# Swapping side chains on a minibinder for a DinB-like protein

The target is a DinB-like domain-containing protein from Bacteroidota.

Target sequence: MKQVKWFDRKFEFTSEQNILPSIIARLEGTPIRLNHKIGLIPKEHLTVQHEEKWSIQENIGHLVDLEPLWQDRLGDILGGAEYLRTADLENKKTDAAGHNEKDVNQLLFDFQNLRKTTVAQLTQLNEEDAFKYALHPRLHQPMRVVDLFLFVAEHDDHHLARISELNKLLQDK

Starting binder: EKSPAEEELDRLVAEAVHGVKNAEELAAVIAEVRKLLESVPDDSEEGQMILQGLRQALAQYQRR

In silico complex, binder last:
Amino acid sequence: MKQVKWFDRKFEFTSEQNILPSIIARLEGTPIRLNHKIGLIPKEHLTVQHEEKWSIQENIGHLVDLEPLWQDRLGDILGGAEYLRTADLENKKTDAAGHNEKDVNQLLFDFQNLRKTTVAQLTQLNEEDAFKYALHPRLHQPMRVVDLFLFVAEHDDHHLARISELNKLLQDK
Amino acid sequence: EKSPAEEELDRLVAEAVHGVKNAEELAAVIAEVRKLLESVPDDSEEGQMILQGLRQALAQYQRR
Repeated sequence: MKQVKWFDRKFEFTSEQNILPSIIARLEGTPIRLNHKIGLIPKEHLTVQHEEKWSIQENIGHLVDLEPLWQDRLGDILGGAEYLRTADLENKKTDAAGHNEKDVNQLLFDFQNLRKTTVAQLTQLNEEDAFKYALHPRLHQPMRVVDLFLFVAEHDDHHLARISELNKLLQDK
Repeated sequence: EKSPAEEELDRLVAEAVHGVKNAEELAAVIAEVRKLLESVPDDSEEGQMILQGLRQALAQYQRR
């Protein structure tokens, strides 16, 4: 089953309820699901680029590459910045990182540690903090803490689903 | 320095934020942004965040 393209994904930043606790549970779960999923995939499949797109291992490295951005944007909001910092439109950091040449267990460990820091920062917040915001630098629209981390949770799930898709494609010969 | 894709994105988003007057115009800009993002490798997260925000603005136009 092919998932909806990331650009066609639709979700909303409109909840007035504090859903941050459920988002934190999703975020905390991503390294666990990822480790389990990767442990079931033949090692030789991890670095195969299908149709000139990222391999399974490059998808993992992408999560590693972006986690500091999410941490920094959280800091922007909590520090009272008017605008979130800008982000790389074209994923140039991931393309330059050479993730296929790294140890997948090191990538998984790096992601787990980065996410543990993110979760620790989020669990210290109160309900007021969940609704604090900064403006997106291009949209000029508010991005609340809860909105930013809903986006991150949806992004996690998208890449986990992509990894499953790649594994199935490579198994089906 | 900005790539051609980034320059075009900035122009389209500025039009959406400041220039459009109705839902039909905003929907057209969203379609252009989505098409532009197909030329950007490997499913841009920032690009999707922008689309998400523009779609949310479109929903507000349609609810009025």

Nothing here has been measured in a lab: all structures and effects on binding are computed predictions.

## S44→L and Q52→W

Binder S44 hydrogen-bonds to target W6 and L89, and binder Q52 to the backbone of target F11. Against the template (the best design so far, here the starting binder), leucine and tryptophan in their places likely lose heavily on binding.

L44 touches target F7 and L89 but makes neither hydrogen bond, while W52 keeps the glutamine's contacts. That points to position 44, though neither swap is tested alone.

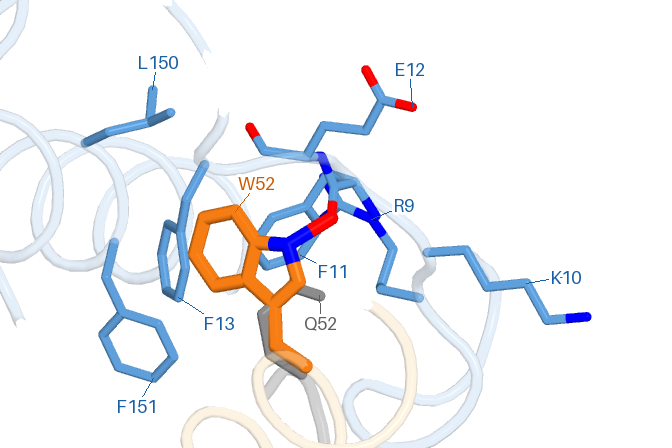
Q52→W near target F11 and F13, with the old side chain gray, the new one orange and target residues blue. Only one of the repeated predictions is pictured each time, with dashes for its possible hydrogen bonds; some don't hold up in repeat predictions, and the text doesn't count them.

## S3→P, S44→G and G47→F

This variant replaces S44 along with S3, which hydrogen-bonds to target E90, and G47, which grazes target F7 and L89. The trio is expected to weaken binding greatly.

No reliable bound arrangement emerges. A phenyl ring may not fit where glycine sat, and G44 may loosen its loop.

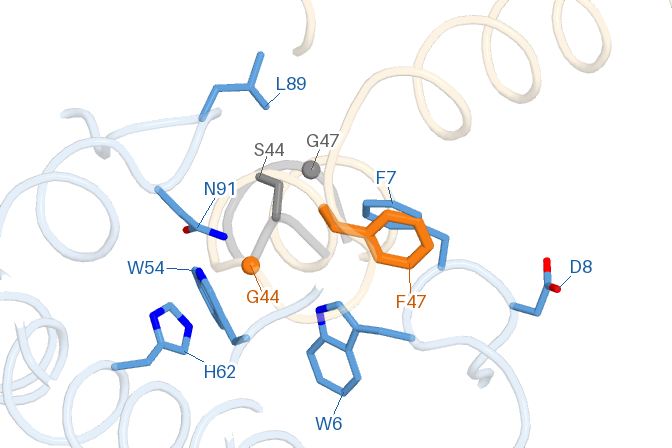
S44→G and G47→F near target W6, F7 and L89, overlaid on the template's pose.

## V40→A and I50→P

Binder V40 rests against target E90, and I50, in helix 3, skims target H136, R138 and L139. My guess is that alanine and proline here weaken binding severely.

The binder's placement becomes uncertain. Proline lacks the backbone NH a helix needs, so it plausibly distorts the main binding helix.

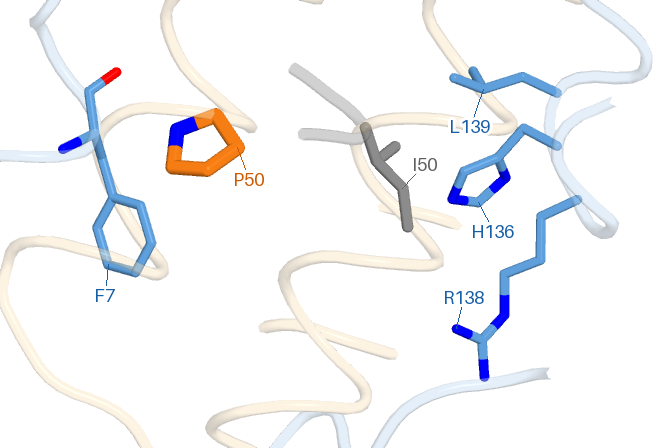
I50→P near target H136, R138 and L139, overlaid on the template's pose.

## D10→Y and I50→S

Binder D10 forms a salt bridge with target R138, which binder I50 also brushes. The predicted effect of tyrosine and serine here, judged against the template, is a large reduction in binding.

The modelled complex is too uncertain to explain why. Tyrosine removes a charge, and serine shrinks a hydrophobic surface; either could matter.

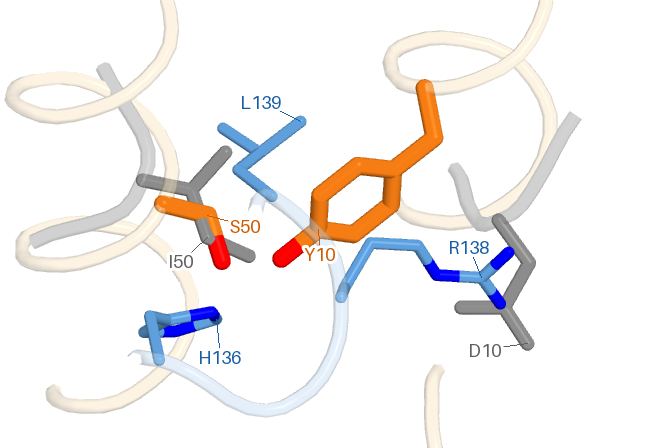
I50→S and D10→Y near target H136, R138 and L139.

## V17→T and G53→L

Binder V17 leans on target L139, and the backbone of binder G53 hydrogen-bonds to target Q141. Against the template, threonine and leucine here likely tie on binding, so neither is kept.

L53 reaches target F13, H136, L139, Q141 and M143. However, T17 only grazes target L139, and binder E46 loses its salt bridge to target R138. Gains and losses may cancel.

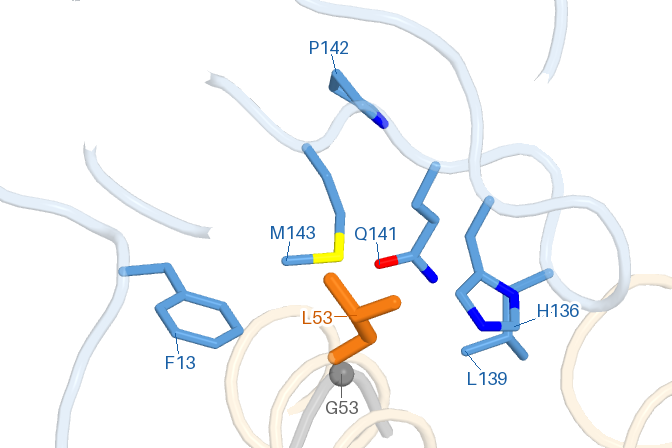
G53→L among target F13, H136, L139, Q141 and M143.

## E46→D, Q48→H and L51→Y

In helix 3, E46 pairs with target R73 and R138, Q48 bonds to the backbone of target W6 and R9, and L51 touches target F7. Swapping all three is expected to weaken binding sharply.

There is no dependable structure to inspect. Aspartate may be too short to reach the arginines, or the new rings may crowd target F7.

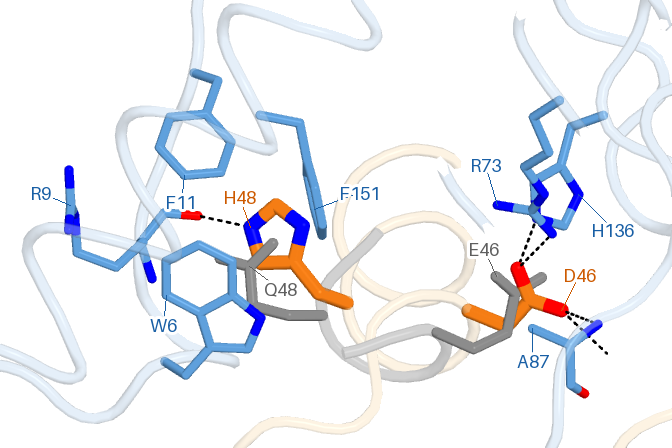
Q48→H and E46→D near target W6, R73, H136 and F151.

## V13→S, G53→E and R55→E

Binder V13 touches target R138, G53 bonds to target Q141, and R55 bonds to the backbone of target F7 and R9. My guess is that these swaps weaken binding.

S13 still meets target R138, but E55 has no stable partner, and E53 lies against target F13 and L139. Lost hydrogen bonds and a charge among oily neighbors are plausible costs.

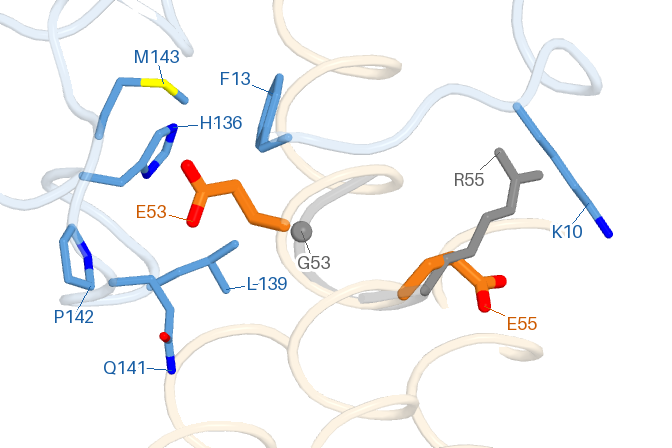
G53→E and R55→E near target K10, F13 and L139.

## D42→K and Q56→G

Binder D42 hydrogen-bonds to target W54 near the acidic target D95, while binder Q56 bonds to the backbone of target F13. The computed effect of lysine and glycine here is a steep drop in binding.

Although lysine could complement target D95, the binder finds no convincing placement. Losing the aspartate may hurt, or glycine may destabilize helix 3.

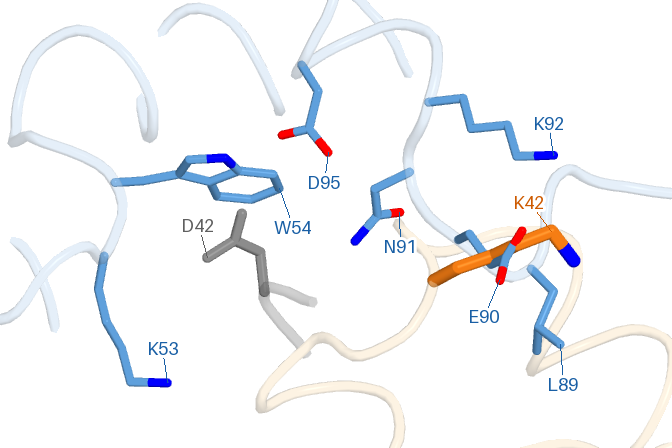
D42→K near target K53, W54 and D95, overlaid on the template's pose.

## S44→D and L51→H

Binder S44, with its bonds to target W6 and L89, and binder L51 both lie against target F7. Against the template, aspartate and histidine here likely lose on binding.

H51 gains a bond to the backbone of target F7, but D44 makes only glancing contact with target W6 and N91. Serine's small hydroxyl seems hard to replace.

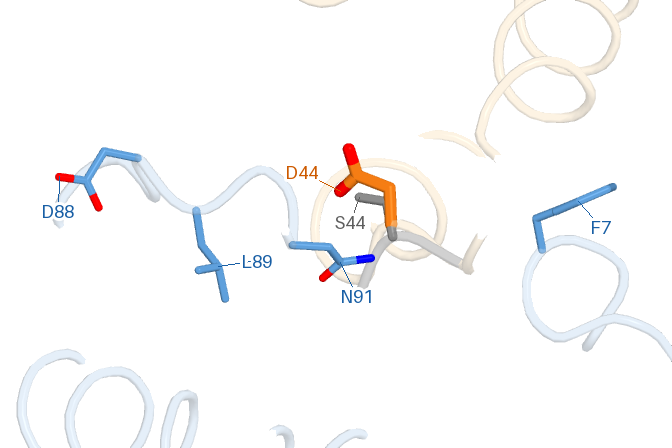
S44→D near target F7, L89 and N91.

## D42→S, M49→E and Y61→W

Binder D42 holds target W54, M49 nestles against target H136, M143 and F151, and Y61 has no lasting target contact. These swaps are expected to weaken binding substantially.

Without a trustworthy bound structure, the loss cannot be traced to any one of them. The starting binder remains the template.

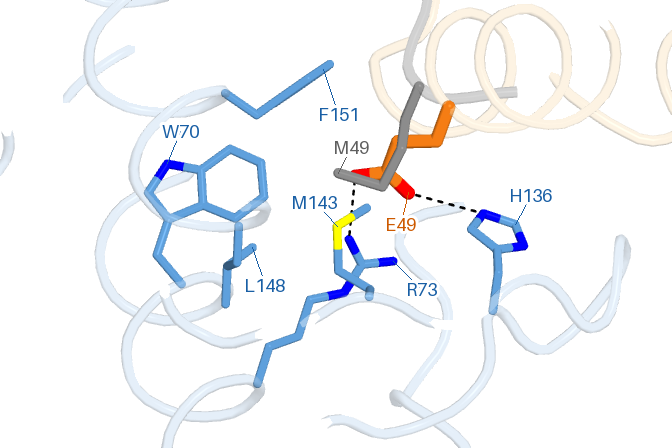
M49→E among target W70, R73, H136, M143 and F151.

## D42→E and Q48→M

Binder D42 sits against target W54, while Q48 bonds to the target backbone amid target W6, F7 and F151. My guess is that glutamate and methionine here strengthen binding, and this variant becomes the template.

M48 gives up those bonds but keeps the aromatic neighbors and adds target F11. The longer E42 touches target K53 as well as W54. A flexible, nonpolar side chain probably suits the aromatic cluster, though either swap could drive the gain.

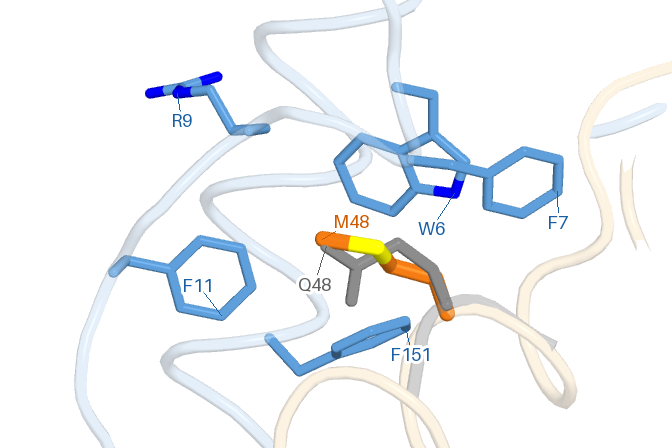
Q48→M among target W6, F7, F11 and F151.

## P41→H and Q52→L

Binder loop residue P41 makes no consistent target contact, and Q52 bonds to the backbone of target F11 while touching target F13. The predicted effect of histidine and leucine here is an improvement in binding, so both join the template.

H41 meets target W54, E90 and N91, hydrogen-bonding to the last. L52 trades the backbone bond for contact with target F151, and binder E42 shifts from target W54 into a salt bridge with target K53. Both the loop contacts and the hydrophobic fit may contribute.

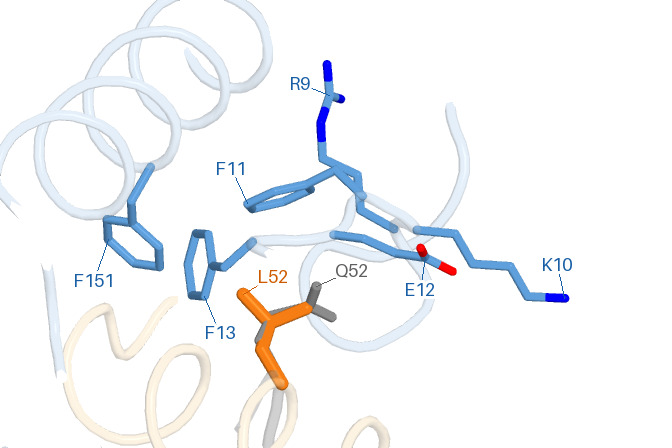
Q52→L beside target F11, F13 and F151.

## E6→Q and H41→I

Binder E6 forms a salt bridge with target R138, and H41 spans target W54, E90 and N91. Against the template, glutamine and isoleucine here likely lose on binding, and are dropped.

Neutral Q6 cannot make the salt bridge, while I41 loses both the contact with target W54 and the bond to target N91. Either change could explain the decline.

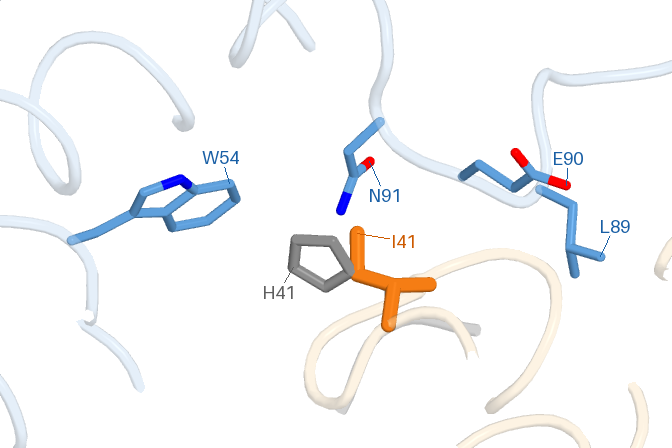
H41→I near target W54, E90 and N91.

## R34→W and I50→V

Binder R34, in helix 2, pairs with target D8 but sits near the like-charged target K5; binder I50 touches target H136. Tryptophan and valine here are expected to leave binding about as is, so the template stands.

W34 lies along target K5 and F7 and hydrogen-bonds to target D8, while V50 touches target R138. Extra contact and less repulsion may offset the missing salt bridge.

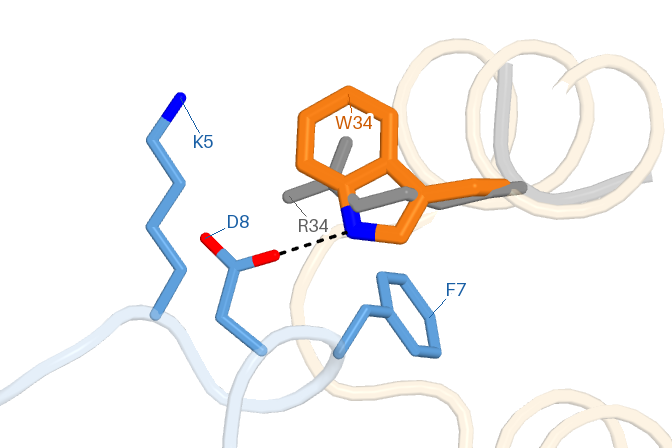
R34→W beside target K5, F7 and D8.

## E6→D, V17→L and E45→V

Binder E6 pairs with target R138, and V17 now lacks a stable target contact. Binder E45 hydrogen-bonds to target H62, N91 and H155 beside target L66, W70 and F151. My guess is that the three swaps strengthen binding, and all enter the template.

D6 keeps the salt bridge, and L17 reaches target L139. V45 sheds the hydrogen bonds but still meets target L66, W70, F151 and H155. Burying a glutamate may have cost more than its bonds repaid, though valine's share is not isolated.

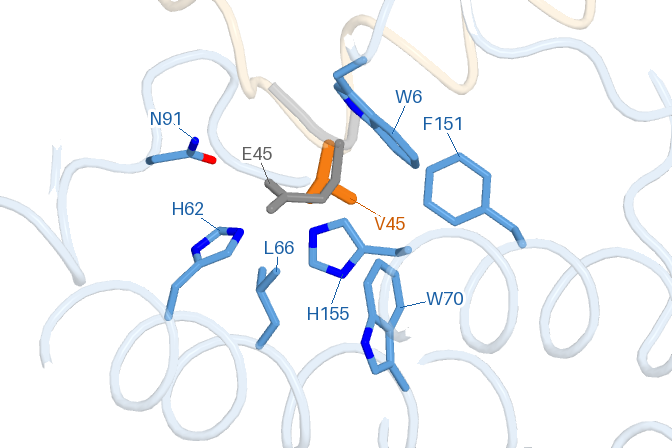
E45→V among target H62, L66, W70, F151 and H155.

## M49→E and I50→V

Binder M49 touches target W70, H136 and F151, and I50 touches target H136 and R138. The modelled effect of glutamate and valine here on binding is roughly neutral, so neither is kept.

V50 retains target R138. E49 forms a salt bridge with target R73 and bonds to target H136, while binder E46 loses its bond to that histidine. These polar partners may compensate for burying a charge. The earlier loss involving M49→E may therefore reflect its companion swaps or the older template.

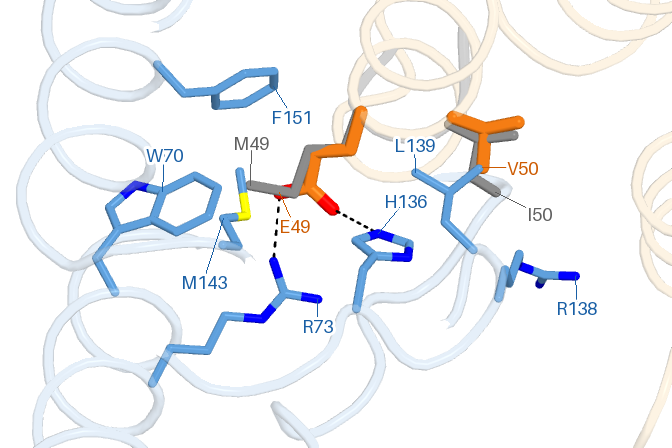
M49→E and I50→V near target R73, H136, R138 and F151.

## The final design

The best design carries E6→D, V17→L, P41→H, D42→E, E45→V, Q48→M and Q52→L, and is predicted to bind far better than the start.

Final binder: EKSPADEELDRLVAEALHGVKNAEELAAVIAEVRKLLESVHEDSVEGMMILLGLRQALAQYQRR

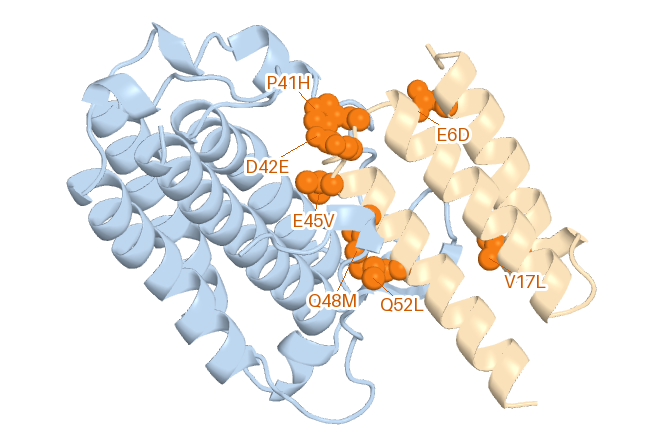
The final complex, with the target pale blue, the binder pale orange and side chains that differ from the start as orange spheres.

## What this target wants

The predictions favor a hydrophobic face on helix 3, with binder V45, M48, M49 and L52 surrounding target F151 and its aromatic neighbors. Binder L51 covers target F7, and binder L17 and L54 meet target L139.

They also favor acids with partners: binder D6 and D10 for target R138, E46 for target R73, and E42 for target K53. Polar residues complete the fit, with binder H41 against target W54 and N91, and binder S44 and R55 bonding to the target backbone. Binder positions 34 and 49 appear more tolerant.

Because the swaps came in groups, the warnings are inferences. The predictions argue against replacing binder S44, adding bulk at 47, putting proline or serine at 50, removing the acid at 6, 10 or 42, or reversing the charge at 55.